Mutating a minibinder against a Bacteroidales HEAT repeat protein

The target is a HEAT repeat domain-containing protein from Bacteroidales.

Target sequence: MDYSKKLSDLESIVRSCLMTDEDISFCNKLLLMLTMSSGNPEWVENLCIEIIKSQRNIELRGLAITCIGHLARIHGKINHKNVLTALTSVMDNAELSGRAEDAISDIEMFVKK

Starting binder sequence: MIEELFKRFKEIMSNNLDKIAELFQRPEMKEKAKKFFEKFLELLLEFHKSENDEKKQEEVIKKAEELDEELKKALQ

Modelled complex:
């Protein structure tokens, strides 16, 4: 995404949708597609971290955790400090901890040590 | 009325996403699916930029319907 103003506007609208839209099914589809298709994996990673730390619907937060694992598999790199901080922050949540452990396993397996 | 345009837009865009995701399941279609998703994102931006212009929003909805037809053809 090399178009400066247009890219910035697009990123803002996408973030607003994922952080505020009540249609969780739409948000899940949007996030998954961003993860699988975006040429800016660092931006998608930051979105996932923001969603994980948010007050959003638990299934969307769980998908964001899973998408961290997908980014690790696809690109072989992540921001270790920011990602592990986010994943650790949900380890006391029984609904999210299993997916967080899976994402950590993906990171260990696919990200260069 | 505006609320109904938004609901209609989201239904069409949700269908677009389902078809784009199906294209991603086909290794030979991944690059084309990425281009469809870029167009999807542009329509999402256009719709939100036109939030105070009902006629413009209807034009974006028509473009979203056209994208849906292109996706149907690509899946054939």
């Amino acid at each position: 995404m090399d178009y400066s103003k247009k890219l910035s506007d697009l990123e803002s609208i996408v973030r607003s949708c994922l952080m505020t839209d009540e249609d969780i099914s739409f948000c899940n589809k949007l996030l998954l597609m961003l993860t699988m298709s975006s040429g800016n994996p660092e931006w998608v990673e930051n979105l996932c971290i923001e969603i994980i730390k948010s007050q959003r619907n638990i299934e969307l937060r769980g998908l964001a955790i899973t998408c961290i694992g997908h980014l690790a598999r696809i690109h072989g790199k992540i921001n270790h400090k920011n990602v592990l901080t986010a994943l650790t922050s949900v380890m006391d949540n029984a609904e999210l901890s299993g997916r967080a452990e899976d994402a950590i396993s993906d990171i260990e397996m696919f990200v260069k040590k | 009325m505006i609320e109904e345009l938004f609901k209609r837009f989201k239904e069409i865009m949700s269908n677009n996403l389902d078809k784009i995701a199906e294209l991603f399941q086909r290794p030979e279609m991944k690059e084309k699916a990425k281009k469809f998703f870029e167009k999807f994102l542009e329509l999402l931006l256009e719709f939100h930029k036109s939030e105070n212009d009902e006629k413009k929003q209807e034009e974006v909805i028509k473009k979203a319907e056209e994208l849906d037809e292109e996706l149907k053809k690509a899946l054939q």

All structures and binding effects here come from computed models of the complex and assessments of their interfaces, not from measurement.

1. M29K, K34R, H48M and D68T together are predicted to strengthen binding greatly, and this variant becomes the template, the design that further mutations build on. Binder M48 lies against target I13, as the histidine did, and plausibly suits that nonpolar side chain better. Binder position 34 still only grazes target S37, while 29 and 68 make no lasting contact. Since all four change at once, none can take the credit alone.

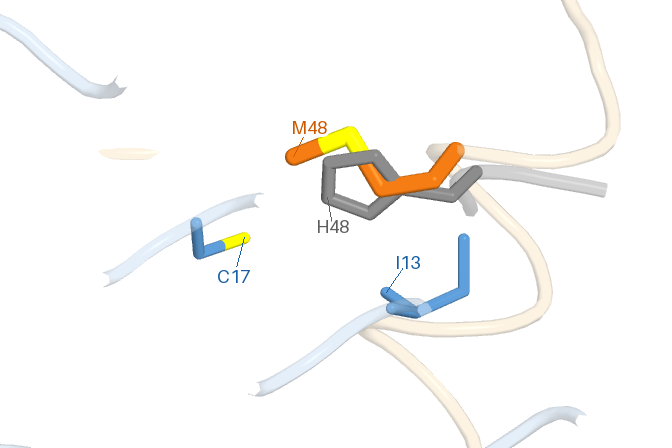
H48M beside target I13 and C17, with the old side chain in gray, the new one in orange and target residues in blue. The close-ups each come from a single predicted structure, whose polar contacts are dashed; only those that persist from model to model count as bonds in the text.

2. With L17M and F37H, predicted affinity is lower than the template's. Binder M17 keeps the leucine's contacts with target F26, K29, L30 and M33. H37 stays on target M33 and L34 but trades L30 for S37. A more polar ring may fit this greasy patch poorly, though the methionine could also contribute.

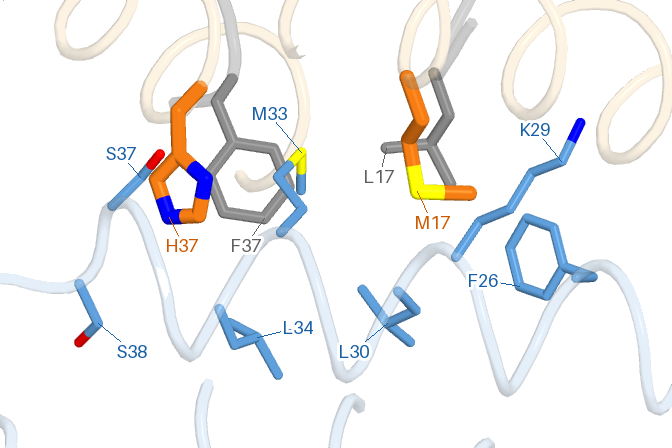
L17M and F37H with target F26, K29, L30, M33, L34 and S37.

3. M13A, R34V, E42K and L45N make the modelled interaction much weaker. Reversing the charge at binder position 42 removes its salt bridge to target K6. N45 keeps target L10 but lets go of D9 and I13, and binder L17 loses target L30 and M33. Lost charge pairing and poorer nonpolar packing may both matter.

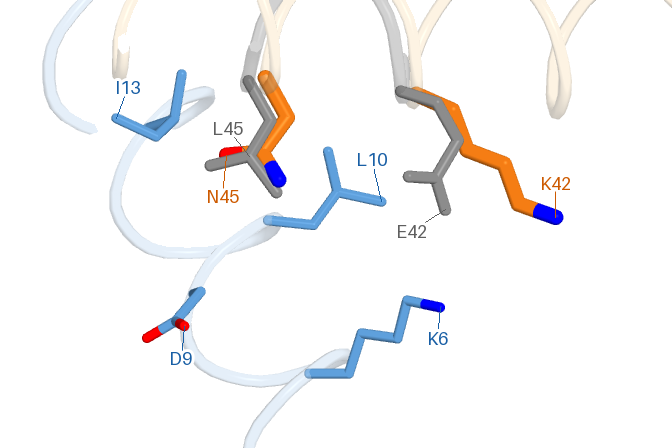
L45N and E42K near target K6, D9, L10 and I13.

4. The pair I20A and E65K is predicted to diminish binding sharply. Binder I20 rests on target M33, which the lone methyl of alanine hardly reaches. Position 65, on the binder's third helix, has no stable target contact either way. That makes the trimmed isoleucine the likelier cause, although an indirect effect of the charge reversal remains possible.

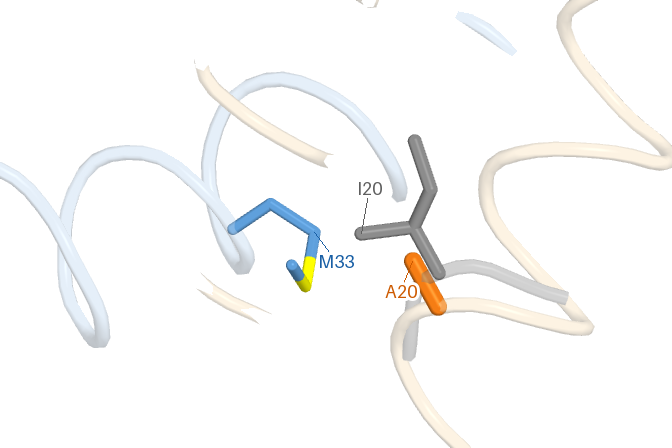
I20A next to target M33.

5. This trial combines F6N, K10R, I20W and F37L, and predicted affinity is far lower. Binder R10 keeps the salt bridge to target D21 but not the one to D23. W20 adds target M36 to M33, while L37 leaves target L30 and L34 for S37 and S38. The new contacts apparently fail to compensate, perhaps because serines offer leucine little nonpolar surface.

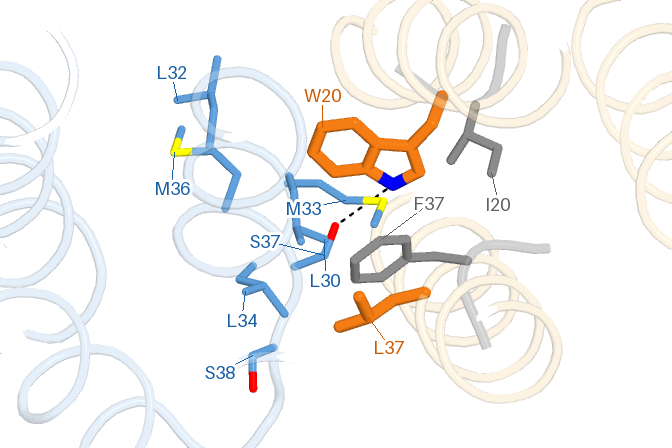
F37L and I20W among target L30, M33, L34, M36, S37 and S38.

6. S14F, L17G, D18E and E42Q are predicted to weaken binding severely. In the template, binder S14 and D18 hold target K29 through a hydrogen bond and a salt bridge, with L17 packed alongside. Phenylalanine cannot make that hydrogen bond, and glycine has no side chain to pack. The variant cannot be placed reliably on the target, so these explanations rest on the old contacts.

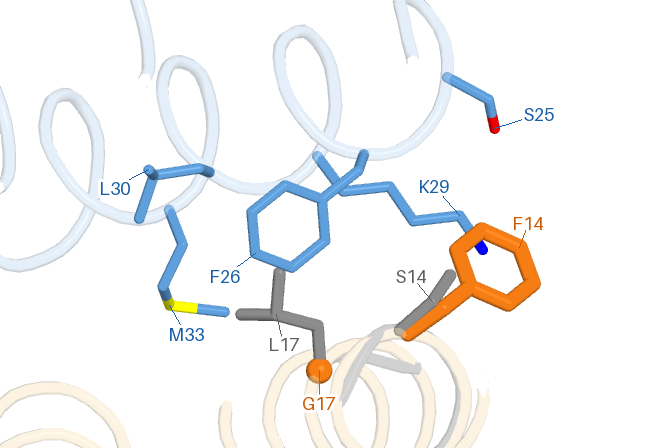
L17G and S14F, overlaid on the template's pose, with target F26, K29, L30 and M33.

7. After F6L, S14R, E42Q and L45I, the modelled interaction gets far weaker. No dependable binding position emerges, leaving the new contacts unknown. Judging from the template, binder R14 would bring a positive charge close to target K29, and neutral Q42 could not form a salt bridge with target K6.

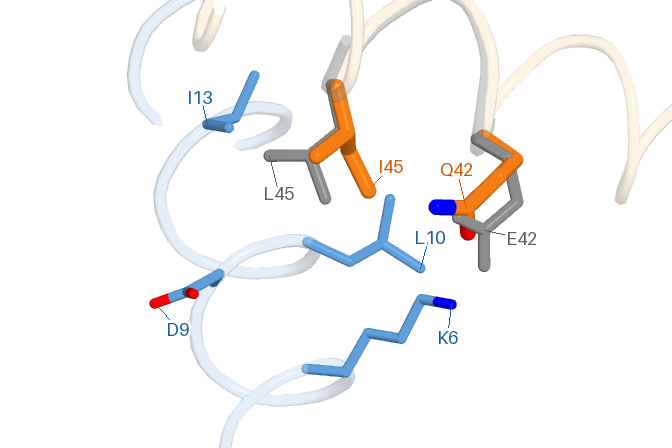
L45I and E42Q with target K6, D9, L10 and I13.

8. Introducing F6L, F37W, F40W and L45K is predicted to diminish binding greatly. The template's F37 sits on target L30, M33 and L34, and its F40 on target F26. Tryptophans may be too bulky there, and K45 would put a charge beside target L10 and I13. The variant's placement is too uncertain to check either idea.

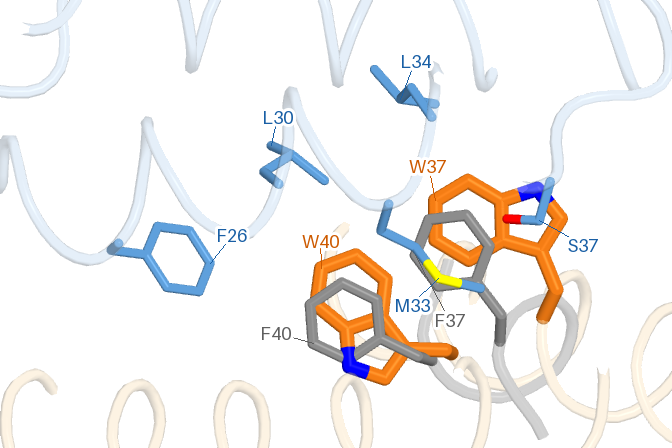
F37W and F40W beside target F26, L30, M33, L34 and S37.

9. For L17M with L44D, predicted affinity is much lower. Binder L44 touches target C17 in the template, and burying an aspartate there would probably be costly, since its charge must shed water. L17M has now appeared in two losing variants, however, and cannot be cleared. The model gives no trustworthy arrangement in which to inspect either.

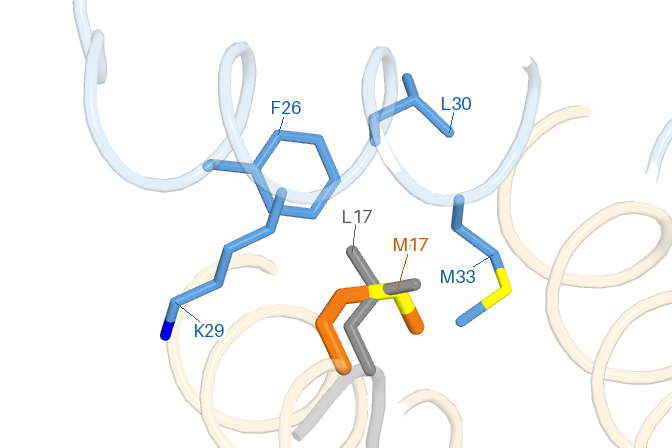
L17M, superimposed on the template's pose, with target F26, K29, L30 and M33.

10. K10I, R34H, F40Q and E42D leave the modelled interaction far weaker, with the docking uncertain. Isoleucine cannot replace the salt bridges from binder K10 to target D21 and D23, and Q40 lacks the aromatic ring that met target F26. Either loss could hurt, but this trial does not separate them from the other mutations.

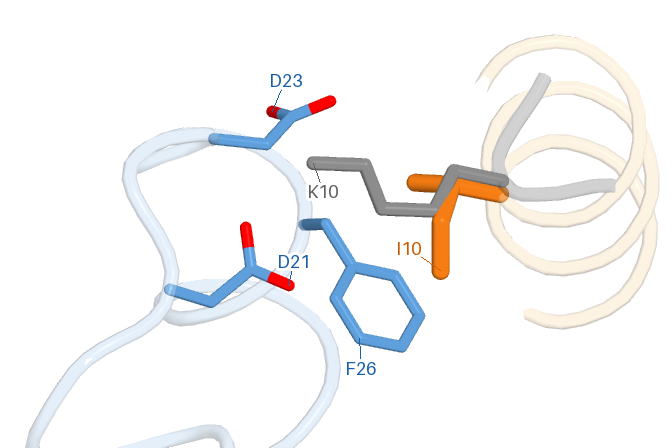
K10I near target D21, D23 and F26.

11. Together, I20S and L45A are predicted to weaken binding. Binder S20 only brushes target M33, like the alanine in trial 4, again suggesting that this position needs nonpolar bulk. A45 keeps target I13 but gives up D9 and L10. Nearby, binder L41 gains target L34 and binder K49 gains target I13, while the salt bridge to target K6 disappears.

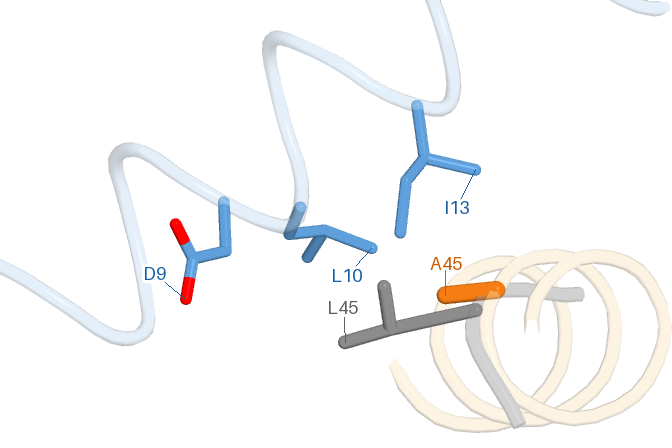
L45A with target D9, L10 and I13.

12. The mutations are F24G, F40Y, L44H and K49E, and predicted affinity is far lower. The new contacts cannot be read with confidence. Glycine removes the binder ring that covered target M36 and S37, and E49 would face target D9 with a like charge where lysine made a salt bridge. Y40 and H44 also add polarity where the template meets target F26 and C17.

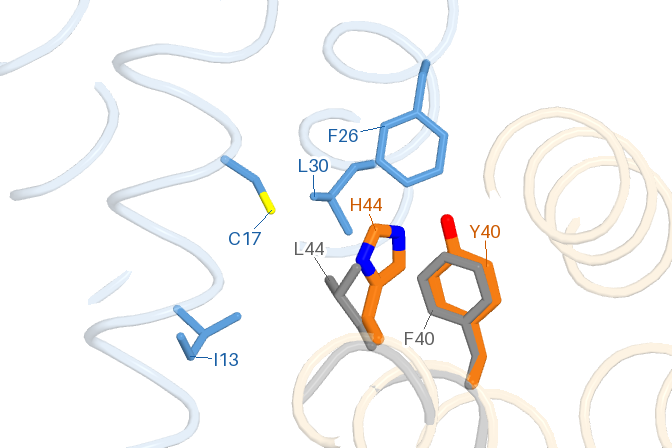
L44H and F40Y, laid onto the template's pose, with target I13, C17, F26 and L30.

13. With N15I, F24M, E42M and L45A, the modelled interaction gets weaker. Binder M24 merely skims target M33 and S37, whereas phenylalanine sat against M36 and S37. M42 loses the salt bridge to target K6, and A45 again retains only target I13. Binder position 15 makes no steady contact, so the missing ring and charge are reasonable suspects.

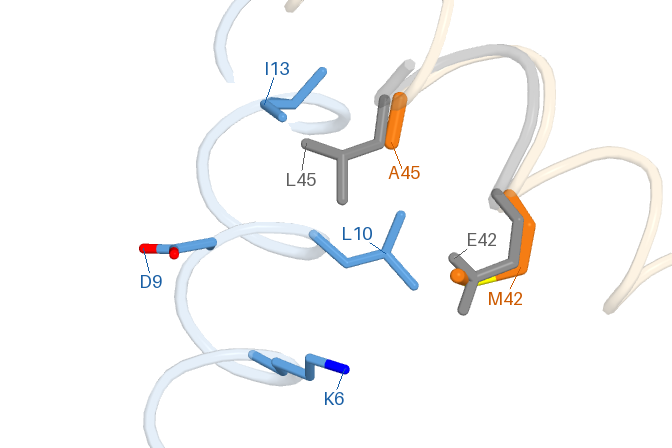
L45A and E42M beside target K6, D9, L10 and I13.

14. F6I, S14N, L17K and R34Q are predicted to weaken binding drastically. Binder L17 normally nestles among target F26, K29, L30 and M33. Lysine would carry a charge into that largely nonpolar site, right beside another lysine. This seems the likeliest problem, though the variant has no reliable bound structure to confirm it.

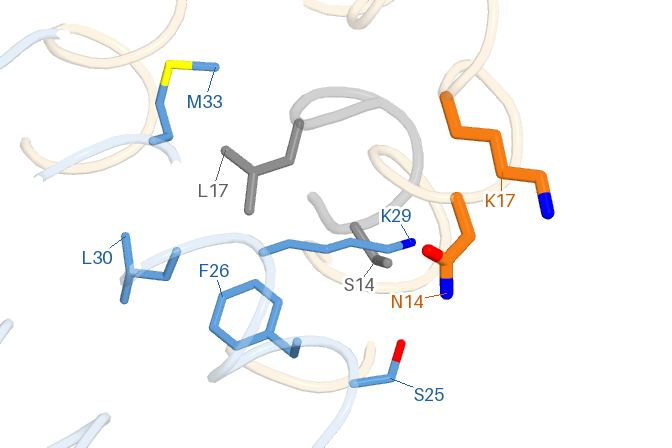
L17K and S14N, overlaid on the template's pose, with target S25, F26, K29, L30 and M33.

15. Combining K10N, I20E, E42D and L44G leaves predicted affinity much lower and the binding geometry unresolved. The binder loses the positive charge that paired with target D21 and D23, along with the leucine that met target C17. It also puts an acid where isoleucine covered target M33. Several of these changes probably add up.

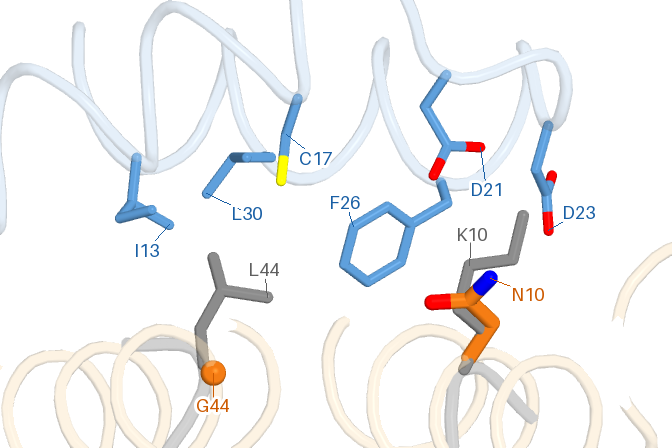
K10N and L44G, superimposed on the template's pose, with target C17, D21, D23 and F26.

16. M13P, R34E, E42D and L45V are predicted to diminish binding by a wide margin. Yet binder E34 gains hydrogen bonds to target S38, D42 still pairs with target K6, and V45 retains target L10 and I13. On the other hand, binder K10 loses target D21, and binder F24 loses target M36. Proline may distort the first helix, which carries both, because it cannot donate a backbone hydrogen bond.

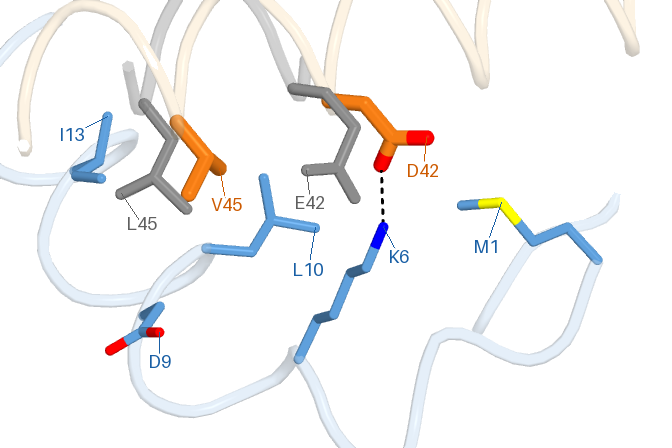
L45V and E42D near target K6, D9, L10 and I13.

17. When M1G, F24M, F40E and L45A come together, the modelled interaction is weaker. Binder E40 loses the phenylalanine's contact with target F26, and M24 again makes only glancing contact. A45 scarcely reaches target L10 and I13, and binder position 1 stays off the interface. Removing two aromatic rings plausibly explains the decline.

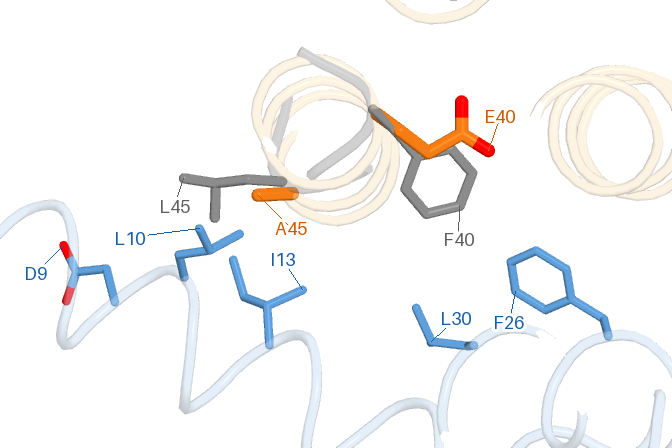
L45A and F40E with target D9, L10, I13, F26 and L30.

18. M13G and L45A are predicted to boost binding, and the variant becomes the template. Binder position 13 only grazes target F26 before and after, while A45 keeps just target I13. Binder K10 now packs against target D23 and F26, and binder K49 against target I13, although binder L17 loses target M33. Smaller side chains may let these lysines settle closer. Neither mutation is tested alone, but the result suggests that the earlier L45A variants suffered from their other mutations.

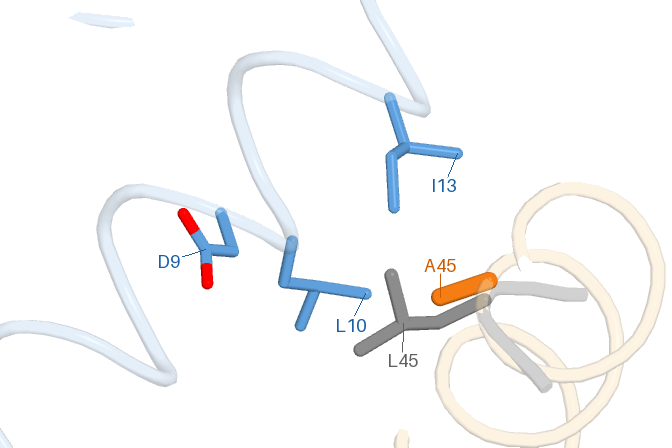
L45A beside target D9, L10 and I13.

The best design overall comes from trial 18 and carries M13G, M29K, K34R, L45A, H48M and D68T. Its interface is modelled with confidence, and its predicted affinity is far higher than that of the starting binder.

Final sequence: MIEELFKRFKEIGSNNLDKIAELFQRPEKKEKARKFFEKFLELLAEFMKSENDEKKQEEVIKKAEELTEELKKALQ

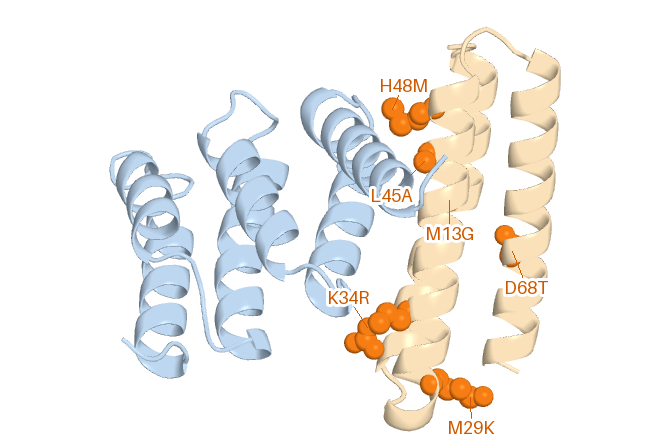
The whole final complex, with the target in pale blue, the binder in pale orange and side chains that differ from the start as orange spheres.

The predictions favor a nonpolar face spread over the binder's first two helices. Binder L17, I20, F24, F37 and F40 cover target F26, L30, M33, L34 and M36, with aliphatic side chains at 17 and 20 and phenylalanines at the rest. Binder L41 meets target L10, while A45, M48 and K49 gather around target I13. Position 45 can be small, at least alongside G13, and methionine appears to suit 48.

Around that face, the models favor complementary polar partners: binder K10 for target D21, and binder S14 and D18 for target K29. Binder R34 adds a hydrogen bond to the backbone of target S37. Binder E42 and L44 also look worth keeping, since every variant replacing either is predicted to bind more weakly.

The predictions argue against charged or very small residues at binder positions 17, 20 and 44, replacing the interface phenylalanines, removing the charges that pair with the target, and putting proline inside the first helix. Because every trial changes several residues, these preferences are inferred from combinations.